# Designing a minibinder against RecX

Our target is the regulatory protein RecX from Eubacteriales.

Target sequence: MRQRQPGKDAEKSGDIKRARHRALHILERSDRTEKELRAKLEQNYKPEAVEDAVAYVKKYHYLDDMRYTVNYLNSRGRVKSRRQVEQELLYKKGISKEILEEALQEAEPQDEREQIRRWMEKKQIHPETASQDELRKFYLFLMRRGFRSEDILSEIRVAAF

Starting binder: MTFAERAIERVVREAGPDARAAFNVFVDFIAEESPHATDEEQIEAAERVFDLLERLEERARRQ

Predicted starting complex, target first:
Amino acid sequence: MRQRQPGKDAEKSGDIKRARHRALHILERSDRTEKELRAKLEQNYKPEAVEDAVAYVKKYHYLDDMRYTVNYLNSRGRVKSRRQVEQELLYKKGISKEILEEALQEAEPQDEREQIRRWMEKKQIHPETASQDELRKFYLFLMRRGFRSEDILSEIRVAAF
Amino acid sequence: MTFAERAIERVVREAGPDARAAFNVFVDFIAEESPHATDEEQIEAAERVFDLLERLEERARRQ
């Protein structure tokens, strides 16, 4: 038989000053999205303290989803297609569609054609000699990984002789 | 007509029985028309065109 436990809110702190200090500490170590910061603070703080801490760090620009998104899009440290990066921002990082659309206009272009060329080398796809079956499978492989059709086709279409 | 059906129609009209030429026609179709199609529509079109190309290749081998 299960006994009823006290609500989790009884285990969490309402201490506004401590929640603000925790938020600053988290953000000093790494940039975060608002969703990520809220998730961390909600582990130990009541909603009122969480809302206050988030508002505080936003007011002073310690937390900025636009800045986070532009930096995430510009990062070359992740070997991922633009589409996969966008999906992570929307569905894992909690970035709004509106922020993503604006950030895409500000972000540096990604060299996704070079990423495609690296996949070609890895899979030993040579467009001039590959079978049609190999090229078609490779095209769909990259499409499903979020590469743009235009970029893929630019790399696998054989130049006219 | 669906996006995929338009791709097939163009490939058949412009490339005839040559699978390599048909692939190049499809490439041009996508470049011109992809702003008007979802990713899923483009993948479906590719799958259907590529099925056609396989059949063209089989026919060519029998001749």

Every structure and every verdict on binding here is computed, and none comes from a measurement.

## 1. F26L + D39E

Our first mutant, F26L + D39E, is predicted to help binding. In the binder's second helix, Phe26 only grazes the target's Tyr139, and leucine there makes no lasting contact. In the third helix, Glu39 keeps the salt bridge that aspartate makes with the target's Arg83. Meanwhile, binder residues Phe23 and Val27 settle against Tyr139. That extra packing may be the benefit, though we cannot credit either mutation alone. We carry both forward as the running best.

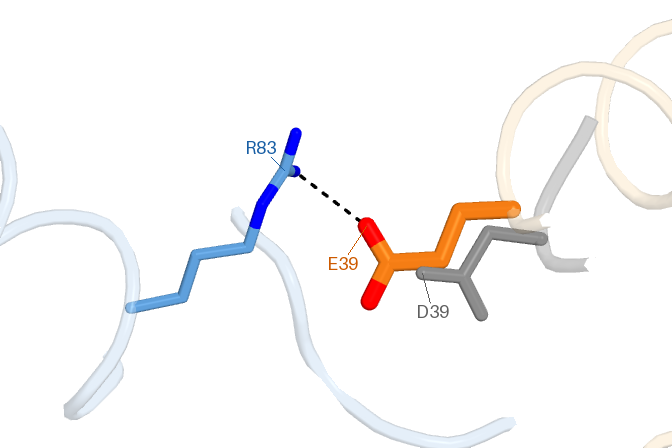
D39E beside Arg83, with the old side chain in gray, the new one in orange and target residues in blue. Dashes in these pictures mark polar contacts in a single prediction; a bond that most other predictions lack is treated as absent in the text.

## 2. I30V + I43L

I30V + I43L probably impairs binding, in the model's view. Ile30, in the second helix, rests on the target's Ser149, while the shorter valine only brushes Ser149 and Tyr139. Leu43, in the third helix, still meets the target's Met143 and Arg144. Although Phe23 gains a contact, the binder's Ala46, Glu47 and Leu53 all lose packing, so these conservative swaps may loosen the third helix's fit.

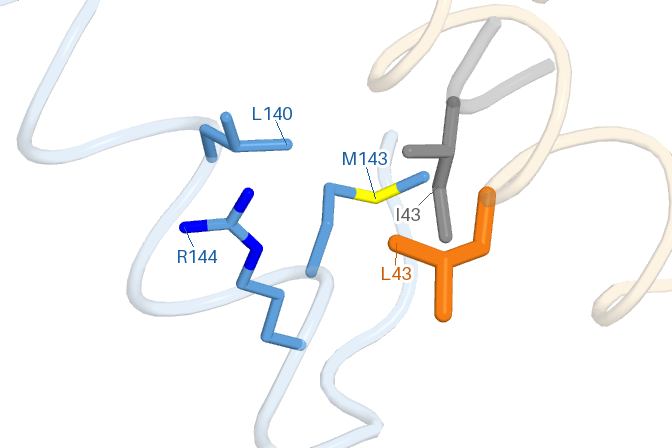
I43L with target residues Leu140, Met143 and Arg144.

## 3. V27S

V27S renders the modelled binder far less sticky toward the target. Val27 sits in the second helix against the target's Tyr139 and Leu153, and with serine there, no reliable pose emerges. A small polar side chain is presumably a poor partner for an aromatic ring and a leucine.

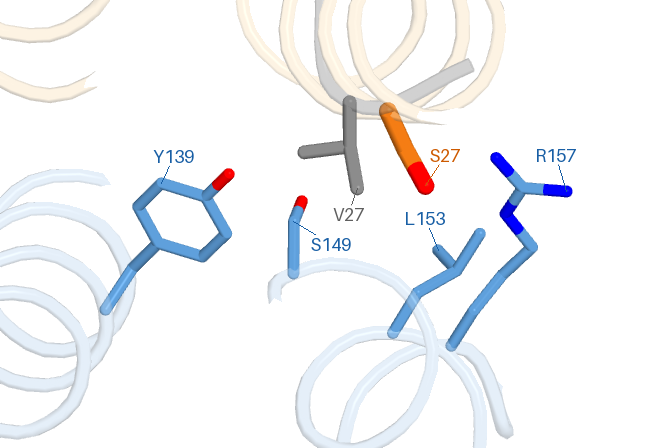
V27S laid onto the earlier design's pose, with target residues Tyr139, Ser149, Leu153 and Arg157.

## 4. L53I

We check L53I in silico, and it looks like a wash. Either side chain lies against the target's Arg136 from the third helix. Elsewhere, the binder's Phe23 picks up Arg136 while Ala46 loses the target's Tyr139. The position seems to tolerate a different hydrophobic shape of the same size. The running best stays as it is.

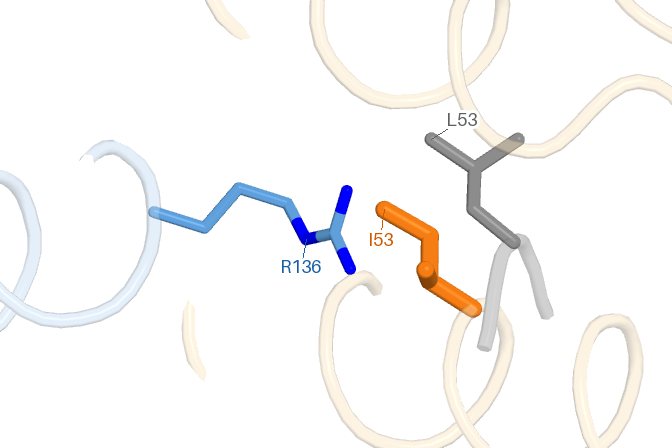
L53I next to the target's Arg136.

## 5. L53Q

Predicted binding deteriorates after L53Q. Leucine packs against the target's Arg136, but the glutamine mutant cannot be placed with confidence. Arginine has a hydrocarbon stem beneath its charged tip, and that stem may suit leucine or isoleucine better than a polar amide.

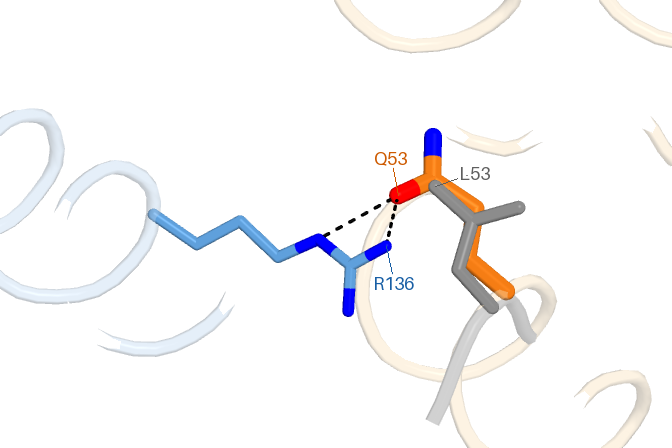
L53Q next to the target's Arg136.

## 6. F23V + L53D

F23V + L53D seems, by prediction, to hurt binding badly. Phe23 reaches from the second helix to the target's Leu135, Tyr139 and Ile156, a span that valine is unlikely to cover. Aspartate at 53 could in principle pair with the target's Arg136, but it removes the hydrophobic surface that leucine offers. The pose is now uncertain, and either change could be responsible.

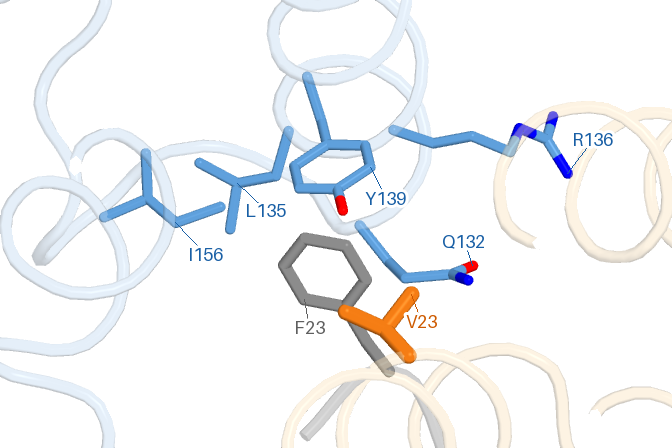
F23V among target residues Gln132, Leu135, Arg136, Tyr139 and Ile156.

## 7. A19Q + F23L

A19Q + F23L probably weakens binding, going by the calculation. Ala19, in the second helix, is only just in reach of the target's Gln132 and Arg136, and glutamine adds bulk there. Leucine keeps position 23 hydrophobic but gives up the ring that meets the target's Leu135, Tyr139 and Ile156. With no dependable pose, we cannot separate crowding from lost packing.

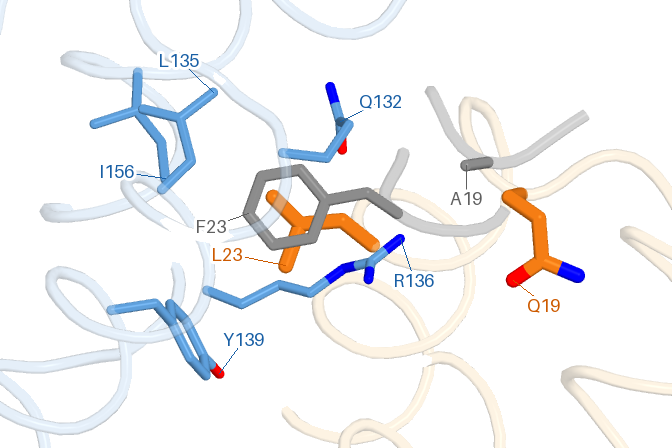
A19Q + F23L with target residues Gln132, Leu135, Arg136, Tyr139 and Ile156.

## 8. F23S + I43V

F23S + I43V leaves the binder much less sticky in the prediction. Serine strips away the ring that Phe23 presents to the target's hydrophobic patch, and valine shortens the side chain that reaches the target's Met143 and Arg144. The model finds no convincing arrangement, plausibly because both helices lose nonpolar surface at once.

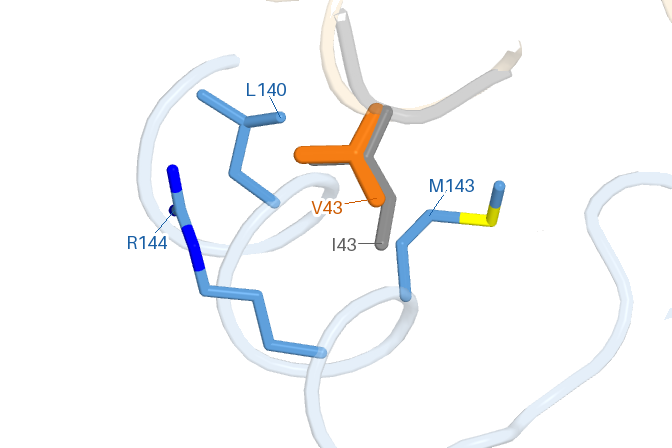
I43V laid onto the earlier design's pose, with target residues Leu140, Met143 and Arg144.

## 9. F23V + F50V

In silico, F23V + F50V looks like a major downgrade. Phe50, in the third helix, covers the target's Arg136, Tyr139 and Leu140, so it shares Tyr139 with the binder's Phe23. With both rings cut down to valine, we get no trustworthy pose. Being hydrophobic is apparently not enough; size and shape seem to count too.

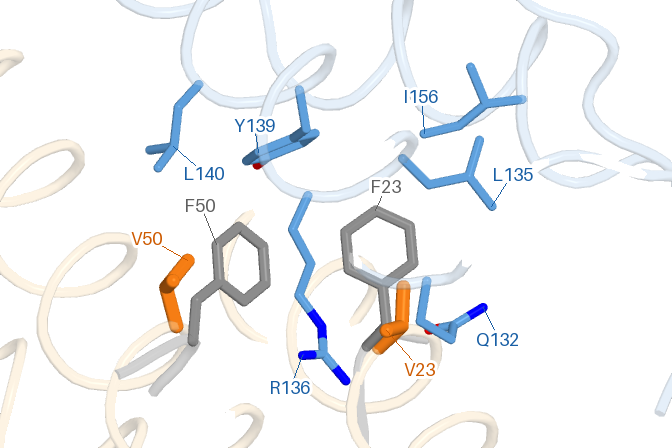
F23V + F50V laid onto the earlier design's pose, with target residues Gln132, Leu135, Arg136, Tyr139, Leu140 and Ile156.

## 10. E47R + E54D

Computed binding falls sharply after E47R + E54D. Both sit in the third helix, where Glu47 rests on the target's Leu140 and forms a salt bridge with Arg144, and Glu54 just grazes the target's Arg136. The mutant has no well-defined pose. Placing a positive charge near the target's arginines is a likely problem, although the shorter acid at 54 may contribute.

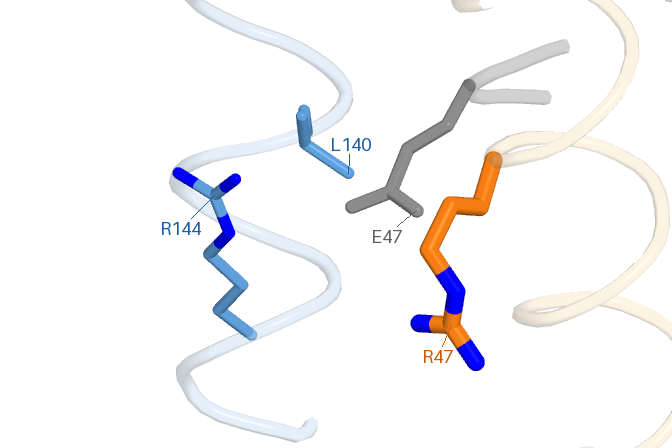
E47R with target residues Leu140 and Arg144.

## 11. F23M + E57T

F23M + E57T is predicted to hurt binding. Methionine offers a flexible chain in place of the flat ring against the target's Leu135, Tyr139 and Ile156. Threonine cannot reproduce the salt bridge from Glu57, late in the third helix, to the target's Arg136. Either loss might explain why the placement becomes unreliable.

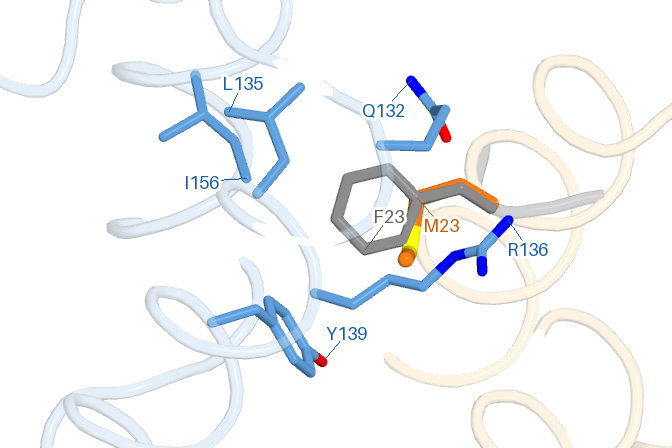
F23M laid onto the earlier design's pose, with target residues Gln132, Leu135, Arg136, Tyr139 and Ile156.

## 12. A31K + V49I

A31K + V49I probably impairs binding severely, the model says. Ala31, in the second helix, sits against the target's Glu150, while Val49, in the third, has no consistent target contact. You might expect lysine to pair with that glutamate, yet no credible pose appears. Lysine may lack room, or isoleucine may disturb the binder's own packing; the contacts do not tell us.

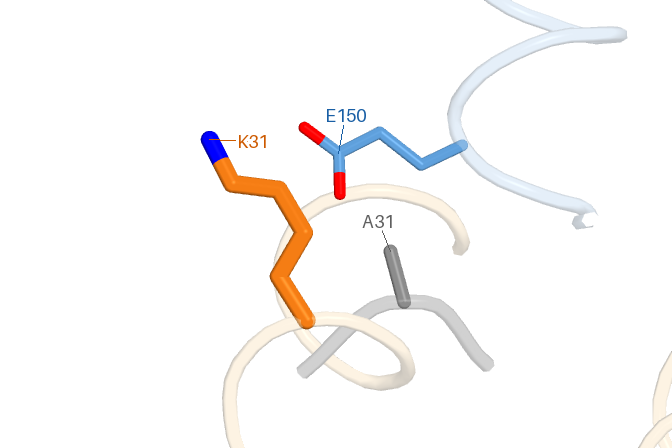
A31K beside the target's Glu150.

## 13. E47M

E47M makes the modelled binder stickier toward the target. Glutamate touches the target's Leu140 and pairs with Arg144. Methionine gives up that salt bridge and lies across the target's Arg136, Tyr139 and Leu140, which suggests that this spot prefers a long nonpolar chain to a charge.

The pose also shifts. The binder's Phe23 and Val27 leave the target's Tyr139, and Ile43 leaves Arg144. Phe23 now reaches the target's Leu153 and Arg157, and Leu26 also finds Leu153. We keep E47M, and this becomes the running best.

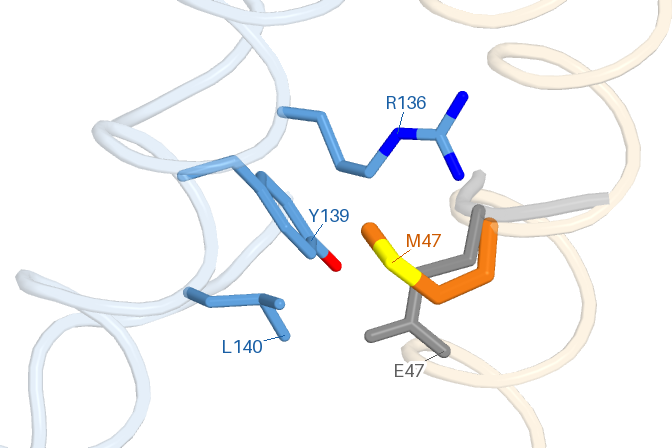
E47M with target residues Arg136, Tyr139 and Leu140, the old binder laid onto the new pose.

## 14. N24I

Checked by computation, N24I looks like a steep downgrade. Asn24, in the second helix, lies against Phe161, in a loop at the target's end. Isoleucine sounds like a natural partner for that ring, but the model can no longer place the binder reliably. Its branched shape may fit poorly, though the contacts leave the result unexplained.

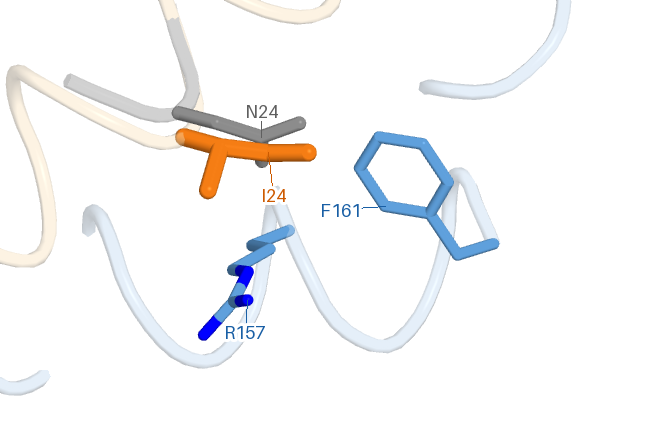
N24I with target residues Arg157 and Phe161.

## 15. R20K + V27S

Predicted binding deteriorates greatly after R20K + V27S. Arg20, in the second helix, leans on the target's Phe161, and lysine keeps the charge but lacks arginine's flat tip. Val27 now rests on the target's Leu153 and Arg157, where serine offers little nonpolar surface. No firm pose results. Given the third mutant, serine is a suspect, and we cannot judge lysine separately.

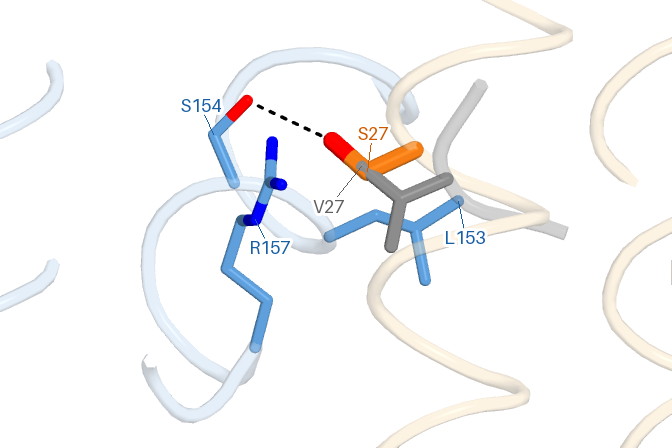
V27S with target residues Leu153, Ser154 and Arg157.

## 16. V27S

V27S alone, on the present running best, is predicted to hurt binding greatly. This time we do get a pose, and serine still touches the target's Leu153 and Arg157. But look at its neighbors in the binder. Phe23 leaves the target's Leu153 and Ile156 for Gln132, and Arg20 leaves the target's Phe161 to hydrogen-bond with the backbone of Glu128 and Ala130. Valine seems to help seat the whole helix on the hydrophobic patch, and the new hydrogen bonds apparently do not compensate.

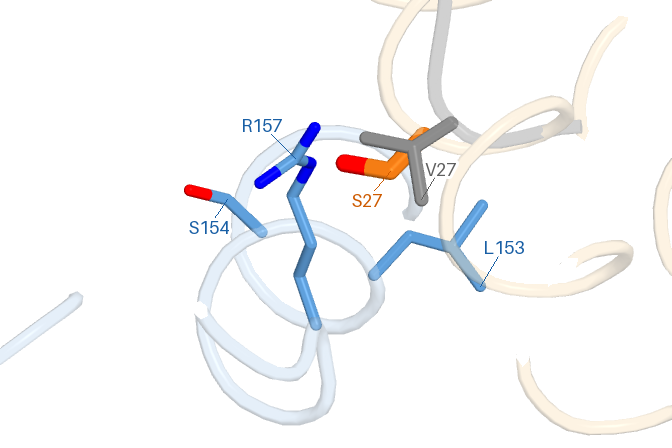
V27S alone, with target residues Leu153, Ser154 and Arg157.

## 17. I43V + F50Q

The prediction is that I43V + F50Q probably does heavy damage to binding. Ile43 meets the target's Met143, and Phe50 now spans the target's Leu135, Arg136, Tyr139 and Leu153. The mutant has no secure placement. Replacing such a central ring with a polar amide is a plausible cause, but the shorter valine may share the blame.

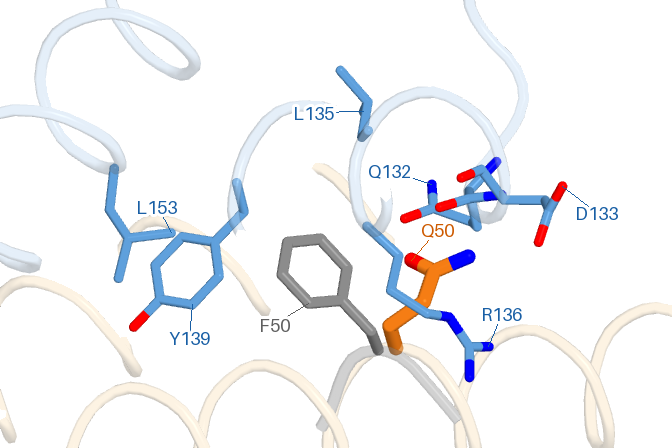
F50Q laid onto the earlier design's pose, with target residues Gln132, Asp133, Leu135, Arg136, Tyr139 and Leu153.

## 18. L26F + E39N

L26F + E39N renders the binder stickier in the model. Position 26 returns to phenylalanine and keeps leucine's contact with the target's Leu153. Asn39 loses glutamate's salt bridge to the target's Arg83 but stays against Met143, so that bridge appears dispensable. The larger ring may cover Leu153 better, or a neutral residue may suit Met143; the contacts do not settle it. We keep both mutations.

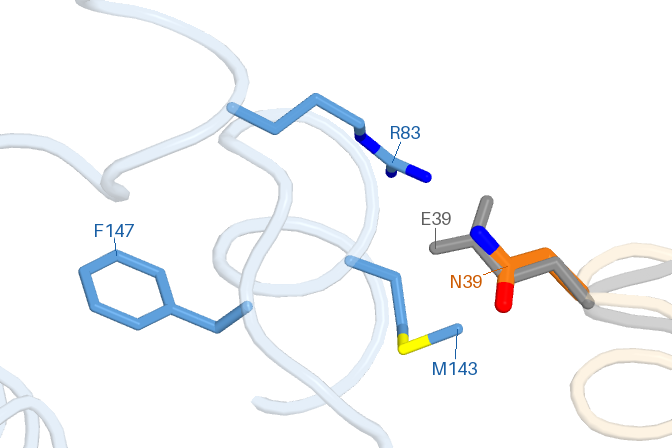
E39N with target residues Arg83, Met143 and Phe147.

## The overall best, and what RecX wants

That last mutant is our best design: MTFAERAIERVVREAGPDARAAFNVFVDFIAEESPHATNEEQIEAAMRVFDLLERLEERARRQ

It has a confidently modelled interface and is predicted to bind far better than the starting binder. Since Phe26 is restored, the only net changes are D39N and E47M.

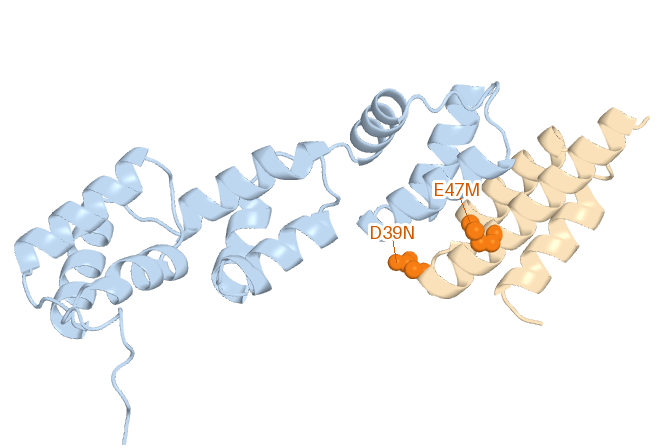
The final complex, with the target in pale blue, the binder in pale orange and side chains that differ from the start as orange spheres.

So what do the predictions favor? At the center, they favor hydrophobic coverage from two binder helices. In the second helix, Phe23, Phe26, Val27 and Ile30 gather around the target's Leu153, with Phe23 also reaching Ile156, Arg157 and Phe161. In the third, Met47 and Phe50 cover the target's Arg136 and Tyr139, extending to Leu140 and Leu135 respectively, while Ile43 meets Met143. The clearest evidence supports valine over serine at 27, methionine over glutamate at 47, and leucine or isoleucine over glutamine at 53. The case for rings at 23 and 50 rests on paired mutations.

Around that center, the favored design uses polar side chains. Binder residues Asp51 and Glu54 form salt bridges with the target's Arg136, Asp28 pairs with Arg157, and Glu57 hydrogen-bonds to Gln132. The binder's Arg20 and Asn24 lie against the target's Phe161, and position 39 can be neutral.

The predictions discourage shrinking the central hydrophobic residues or making them polar, and they discourage isoleucine at 24. More tentatively, they argue against arginine at 47 and lysine at 31. They favor broad, well-fitted nonpolar packing on this face of RecX, even where it costs a salt bridge.